The starting design is a 63-residue minibinder that rests a helix, a loop and its last strand against a mostly loop-built surface of a bacterial glyoxalase-like domain-containing protein. All structures and effects on binding here are a prediction model's presumably reasonable guesses, not measurements.

Target: MRAGENLVPARTAVDHLLLGTADLERGIAWVERRTGVKAVRGGSHPGVGTQNALISLGRRQYLEIIAPDPAQTVYTFPIDVRTLTEPRLMTWAAVTGDINALAKTAREAGHHILGPRDGSRARPDGKVLKWKILGVLNTLGLQGVEPIPFFIEWSTDSLHPSQDSPTGCELQSFEIEHPDPARVIDALKGLGIEAQVKRARHVKLNATLKTPKGEVELIEALG

Starting design: DDDDEYKFVLIFEDEDGELHPFIRVFKEDDDGSDTPDSVLEEALEWGEENDLEPLIQNLVVKV

Predicted complex (target, then binder):
């Protein structure tokens, strides 16, 4: 990726935001109270140990509420949501149209890459969604909050979740807080993304949504 | 912050699909000889020496 040119703003690059929760039903209720929109169950991730529920954010973006799947005996999801006392934005996915080209560019920029790897889930109607994902090894995340996204390329056959999930919300802003903003900015720049990163003691992802209940910030309570 | 203890986990996969964890618990000392970055590099060197591919990473700070 060429430094400083043709960077995509993080808000635009979002494919989806991941809201972690220890219990799916409580996460769905938490989101509904704040937004007025009730998430629909998406499915489970076999072999990963998670399940999800979704709302659309329009513009081919969505919010994924991700929780443990008690029907699975293993848990391999990189972010441990089982210990959360309340829902929290844990990470995000950025869109790519060519995951193999991205992997090559990221390696040339000096990043250590995980994947690409295939993923899939079944919809309630039995259709299967398929994608490829690419992760980026880094030391910038903390306490399960990851400011560097993973990247996702949806199969051409898959209906994007934003197109069949409950509507009413739209992503207005997306900001990152980090103890070392320059490192986050530089890492994202090498991945083709321009982001607003504010210096703070903790790593946090802050999203502002326009909703049926007005403008809502998805952040932790100050604590 | 000065006394923060980190737990770094990087899980690797071998050619047979078996999982191999690399786990370090450490505090940064005054000279910075143990840091999240140096531990990540140590993990990647260990994986390469053992023909392992990195799969899953997690870093936490002990409260």
């Amino acid at each position: 990726m060429r430094a400083g040119e043709n960077l995509v703003p993080a808000r635009t690059a979002v494919d989806h935001l991941l809201l972690g929760t220890a219990d799916l039903e409580r996460g769905i209720a938490w989101v509904e109270r704040r937004t007025g929109v009730k998430a629909v169950r998406g499915g489970s991730h076999p072999g990963v140990g998670t399940q999800n529920a979704l709302i659309s954010l329009g513009r081919r973006q969505y919010l994924e509420i991700i929780a443990p799947d008690p029907a699975q005996t293993v848990y391999t999801f990189p972010i441990d949501v089982r210990t959360l006392t309340e829902p929290r934005l844990m990470t995000w996915a950025a869109v790519t149209g060519d995951i193999n080209a991205l992997a090559k560019t990221a390696r040339e920029a000096g990043h250590h890459i995980l994947g690409p790897r295939d993923g899939s889930r079944a919809r309630p109607d039995g259709k299967v969604l398929k994608w490829k994902i690419l992760g980026v090894l880094n030391t910038l995340g903390l306490q399960g909050v990851e400011p560097i996204p993973f990247f996702i390329e949806w199969s051409t056959d898959s209906l994007h979740p934003s197109q069949d999930s409950p509507t009413g919300c739209e992503l207005q802003s997306f900001e990152i807080e980090h103890p070392d903003p320059a490192r986050v900015i530089d890492a994202l720049k090498g991945l083709g993304i321009e982001a607003q990163v504010k210096r703070a003691r903790h790593v946090k992802l802050n999203a502002t949504l326009k909703t049926p209940k007005g403008e809502v910030e998805l952040i932790e309570a100050l604590g | 912050d000065d006394d923060d203890e980190y737990k770094f986990v990087l899980i690797f996969e071998d050619e047979d699909g078996e999982l191999h964890p690399f786990i370090r618990v450490f505090k940064e000392d005054d000279d910075g000889s143990d840091t999240p970055d140096s531990v990540l590099e140590e993990a990647l060197e260990w994986g390469e020496e053992n023909d392992l591919e990195p799969l899953i990473q997690n870093l936490v700070v002990k409260v």

On the binder's helix, P36, L40 and L44 lie against a patch formed by target T139, N138 and H112, while D37 hydrogen-bonds to target T139 and forms a salt bridge with target R183. Binder loop residues P54, I56 and Q57 meet target L114, P78, L137 and N138. The last strand runs beside target L142 and Q143.

## Step 1

Is the combination of L to E at position 10, D to N at position 37 and Q to H at position 57 an upgrade? Binder L10, on the first strand, grazes target L137, D37 holds target T139 and R183, and Q57 meets target L137 and the N138 backbone.

Prediction: No, a downgrade. No reliable binding arrangement emerges. Losing the charge that pairs with target R183 may contribute, though the replacements cannot be judged separately.

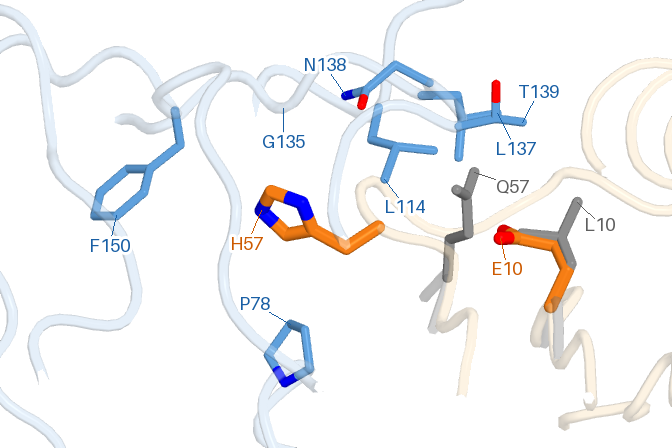
Q to H at position 57 and L to E at position 10, overlaid on the earlier pose near target L137 and N138, with old side chains gray, new ones orange and target residues blue. Throughout, dashed lines are the polar contacts of just the one model drawn; the discussion ignores those that don't recur across predictions.

## Step 2

Would L to M at position 59 and V to L at position 61 disrupt binding? Both old residues, on the last strand, lean on target L142 and bond through their backbones to target Q143.

Prediction: No, binding looks undisturbed. M59 only brushes target P78, and L61 target Q143, suggesting that the original packing here is dispensable. The starting design remains the running best.

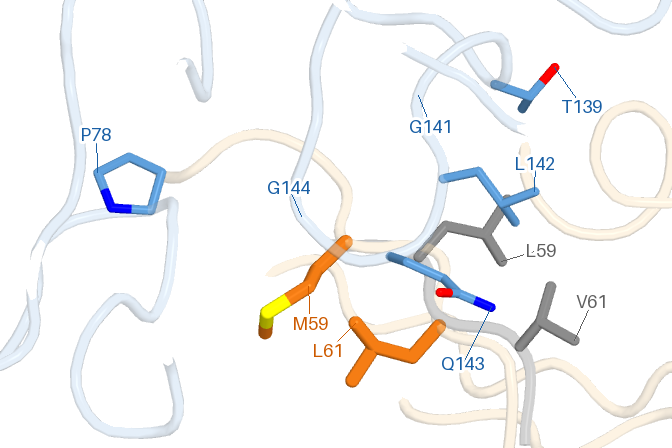
L to M at position 59 and V to L at position 61, with target P78, L142 and Q143.

## Step 3

Are Y to I at position 6, D to N at position 37 and V to I at position 61 likely to harm binding? Binder Y6, on the first strand, and V61 both touch target L142, while D37 pairs with target R183.

Prediction: Yes, likely harmful. The binder's placement becomes uncertain, perhaps because an aromatic ring and a negative charge disappear together.

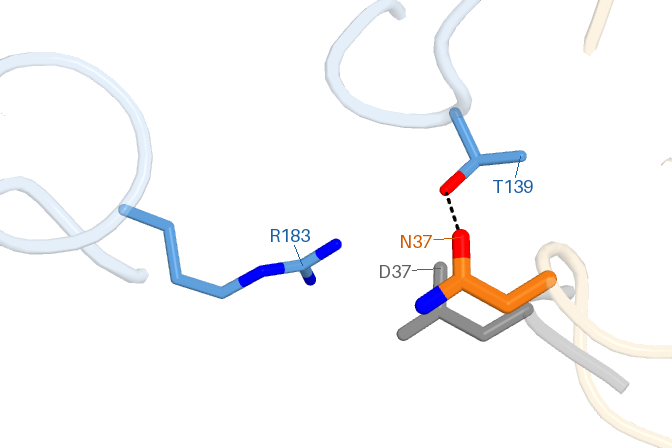
D to N at position 37, with target T139 and R183.

## Step 4

Do T to S at position 35 and K to R at position 62 raise binding? Neither T35, just before the binder's helix, nor K62, on its last strand, keeps in touch with the target.

Prediction: They do, and this becomes the running best. S35 stays clear, but R62 lies against target L142 and bonds through its backbone to target Q143. Binder N58 and V60 gain hydrogen bonds to the target backbone at N138 and Q143, while L59 and V61 leave target L142. The strand seems to settle into a better pairing.

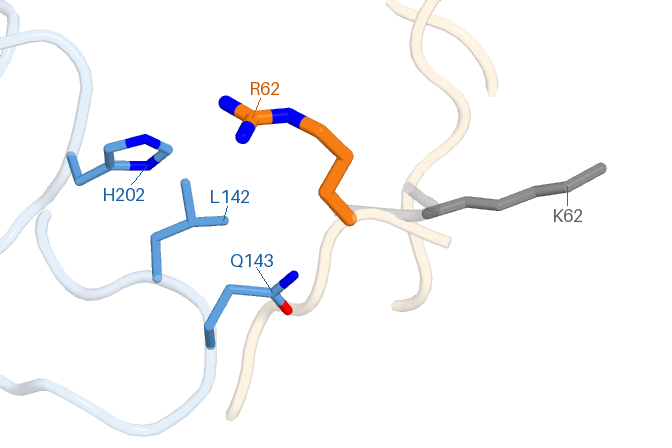
K to R at position 62, with target L142, Q143 and H202.

## Step 5

How do D to Q at position 37, L to E at position 55 and Q to S at position 57 alter recognition of the target? Binder D37 holds target T139 and R183, L55 skims target L114 and R117, and Q57 engages target L137 and N138.

Prediction: Recognition worsens greatly. Q37 keeps only the bond to target T139, S57 merely grazes target P78, and the binder moves, losing strand bonds to target Q143. A new salt bridge from E55 to target R117 apparently cannot compensate.

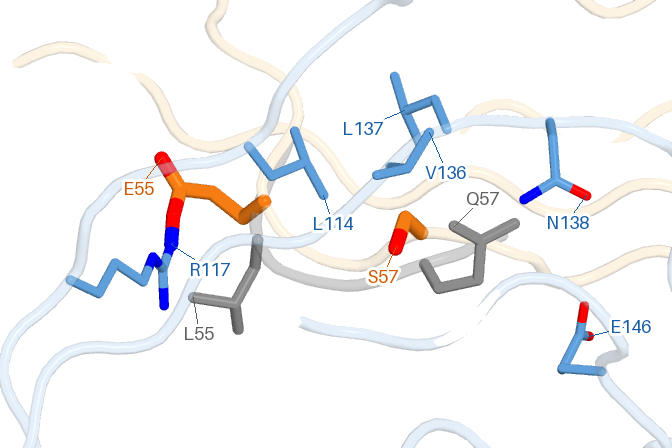
Q to S at position 57 and L to E at position 55, with target R117, L137 and N138.

## Step 6

What do D to A at position 37 and P to R at position 54 do to affinity? Binder D37 pairs with target R183, and P54 nestles against target L114 and L137.

Prediction: They reduce it sharply, leaving no dependable pose. Alanine cannot form a salt bridge, and a long, charged arginine probably suits the two leucines poorly.

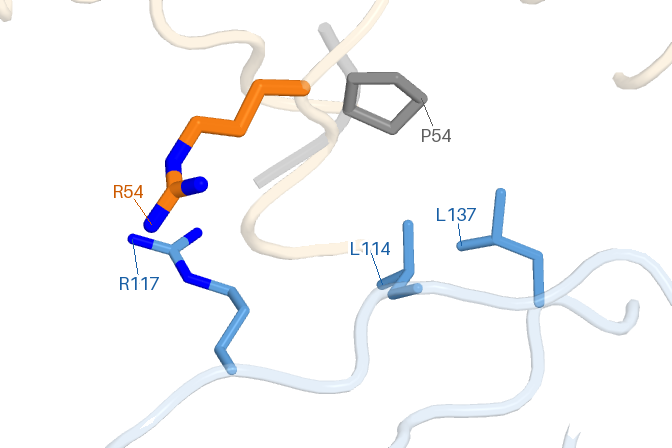
P to R at position 54, overlaid on the earlier pose near target L114, R117 and L137.

## Step 7

Is V to I at position 60 with R to K at position 62 an upgrade? Both old residues bond through their backbones to target Q143, and R62 also touches target L142.

Prediction: Yes, an upgrade, and the new running best. Both backbone bonds survive, and I60 reaches target T139. K62 gives up target L142 and sits near the likewise positive target R201, so isoleucine's extra packing is the likelier, though unproven, source of the gain.

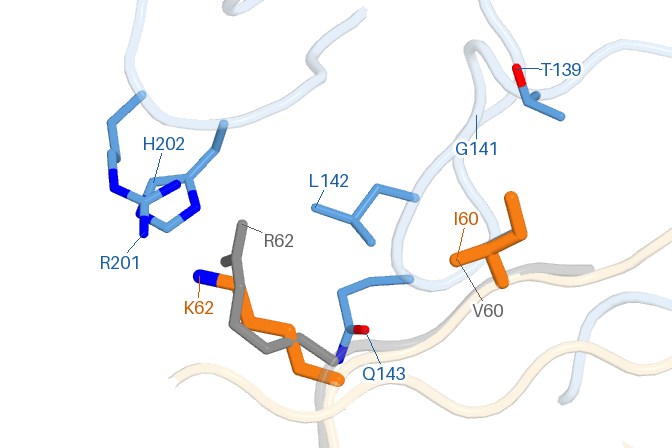
V to I at position 60 and R to K at position 62, with target T139, Q143 and R201.

## Step 8

Would Y to M at position 6 and K to F at position 62 disrupt binding? Binder Y6 rests on target L142, and K62 bonds to target Q143 while lying near target R201.

Prediction: Yes, binding is severely disrupted. Neither new residue holds a contact. The binder repositions, bringing L40 and L44 onto target L137 but breaking the bond from N58 to target N138. Any relief of charge repulsion appears outweighed.

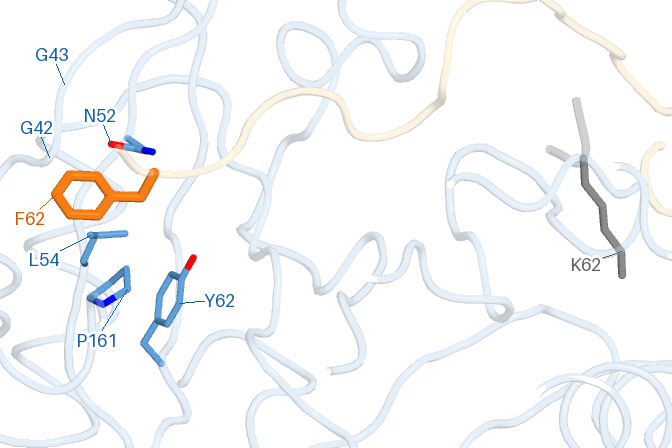
K to F at position 62, with the old binder overlaid on the new pose and target N52, L54 and Y62 drawn.

## Step 9

Are N to L at position 58 and V to L at position 61 likely to harm binding? Binder N58, in the loop, bonds to the backbone of target N138, and V61 touches target Q143.

Prediction: Yes, likely very harmful. L58 meets target P78 and L61 engages target L142 and Q143, but I60 loses its backbone pairing with target Q143. Since L61 is tolerated in step 2, suspicion leans toward L58, whose side chain cannot hydrogen-bond.

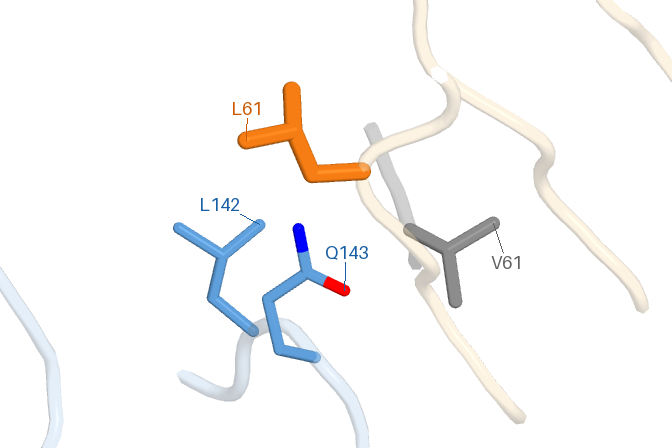
V to L at position 61, with target L142 and Q143.

## Step 10

Do P to Y at position 36, D to E at position 37 and P to I at position 54 raise binding? Binder P36 touches target T139, D37 holds target T139 and R183, and P54 meets target L114 and L137.

Prediction: They don't; they lower it greatly. The binder cannot be placed with confidence. Removing two prolines may loosen the backbone, and the longer acid may fit less well.

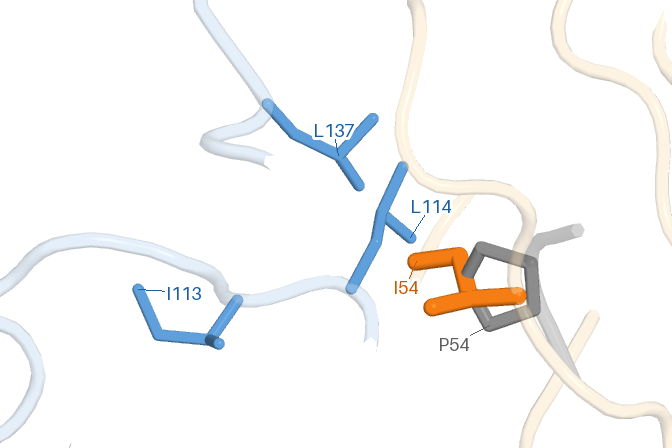
P to I at position 54, overlaid on the earlier pose near target I113, L114 and L137.

## Step 11

How do N to P at position 58 and V to L at position 63 alter recognition? Binder N58 bonds to the backbone of target N138, while the terminal V63 has no lasting partner.

Prediction: Recognition improves, giving a new running best. P58 only skims target L137, N138 and E146, and L63 stays free. Binder Q57 gains a hydrogen bond to target N138, and L40 and L44 take over target L137 from P54, although V61 slips off target Q143. Proline may stiffen the loop in a shape that helps its neighbours.

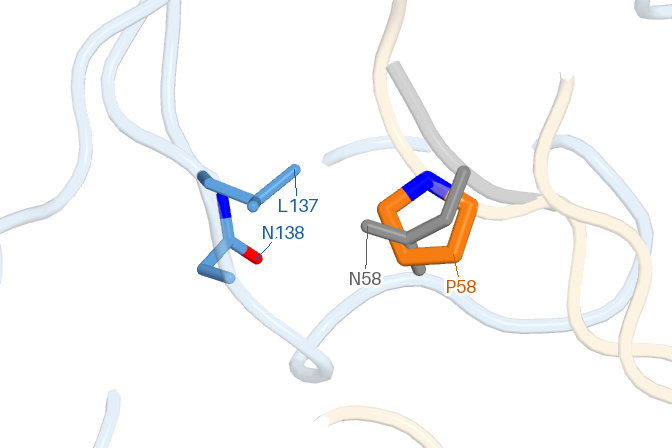
N to P at position 58, with target L137 and N138.

## Step 12

What do L to K at position 40 and I to T at position 60 do to affinity? Binder L40 lies against target L137 and T139, and I60 touches target T139 while pairing with the Q143 backbone.

Prediction: They reduce it steeply. K40 keeps the same neighbours, and T60 retains the backbone bond while turning to target L142. Such modest contact changes explain little, but burying charged and polar groups in a hydrophobic patch is probably costly.

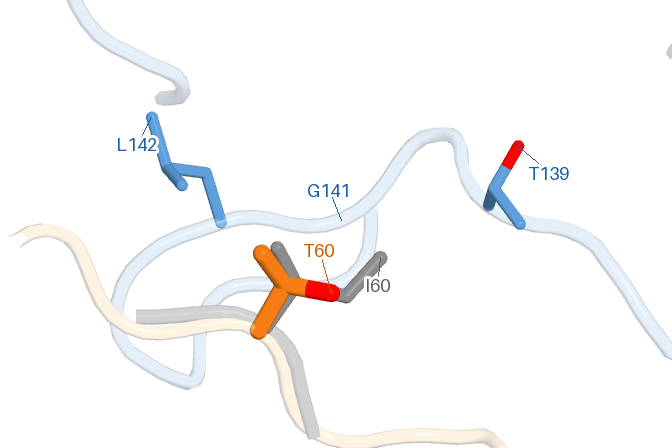
I to T at position 60, with target T139, G141 and L142.

## Step 13

Is D to E at position 37 with L to F at position 59 an upgrade? Binder D37 holds target T139 and R183, while L59 lightly brushes target P78 and G144.

Prediction: No, a downgrade. E37 keeps both interactions, F59 settles against target G144, and P58 against target N138. The contacts do not explain the loss, though glutamate's extra flexibility might.

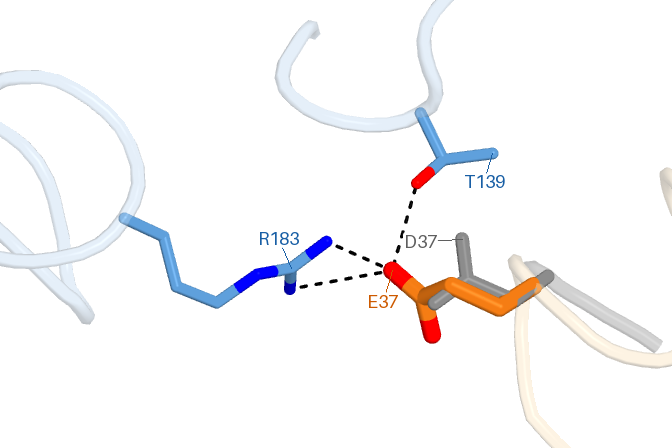
D to E at position 37, with target T139 and R183.

## Step 14

Would P to N at position 58 and K to L at position 62 disrupt binding? Binder P58 grazes target L137, N138 and E146, and the K62 backbone bonds to target Q143.

Prediction: Yes, binding is badly disrupted. L62 keeps the backbone bond, but N58 only brushes target P78, and Q57 loses contacts with target V136, N138 and E146. This fits the idea that proline positions Q57, although L62 may share the blame.

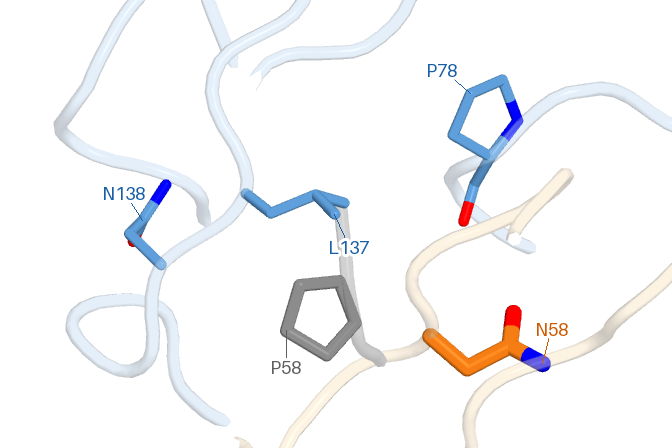
P to N at position 58, with target P78, L137 and N138.

## Step 15

Are V to T at position 9, L to I at position 55 and I to S at position 56 likely to harm binding? Binder V9, on the first strand, has no regular target contact, L55 skims target L114 and R117, and I56 rests on target P78.

Prediction: No, likely beneficial, and all three are kept. T9 and I55 behave like their predecessors, while S56 only grazes target P78, L114 and L137. Binder P58 now sits against target N138, hinting at a better-seated loop, but the cause is unclear.

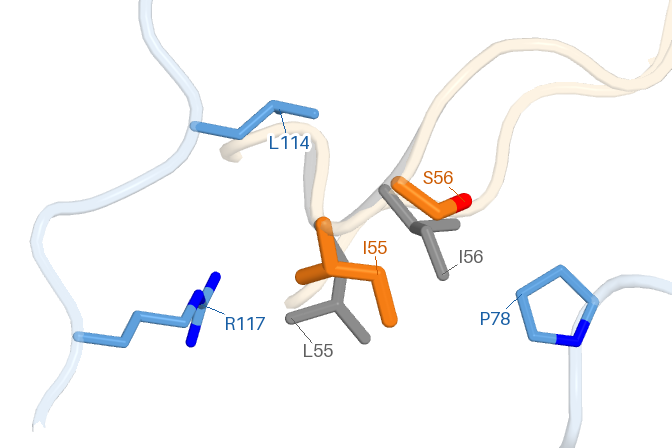
I to S at position 56 and L to I at position 55, with target P78, L114 and R117.

## What this target wants

The best design carries the replacements of steps 4, 7, 11 and 15, with position 62 back at lysine. It has a confidently modelled interface and is predicted to bind far better than the start.

Final design: DDDDEYKFTLIFEDEDGELHPFIRVFKEDDDGSDSPDSVLEEALEWGEENDLEPISQPLIVKL

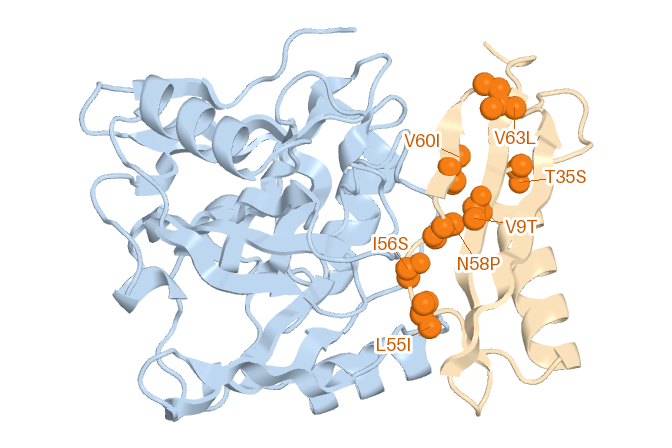
The final complex, with the target pale blue, the binder pale orange and side chains that differ from the start as orange spheres.

The predictions favor a short acid at binder position 37, facing target T139 and R183. Every variant lacking this aspartate fares worse, although it is never replaced alone. They also favor nonpolar packing from binder P36, L40, L44, P54 and I60 across target H112, L114, L137 and T139, with the ring of Y6 on target L142.

In the binder's loop, the favored pair is a hydrogen-bonding glutamine at 57, reaching target V136 and N138, and a rigid proline at 58. The last strand does best with backbone bonds from positions 60 and 62 to target Q143, and with lysine or arginine at 62.

Judging from combined replacements, the predictions discourage polar side chains at 40 and 60, hydrophobic ones at 62, and removal of the interface prolines. An added contact seems of little use if existing hydrogen bonds are lost with it.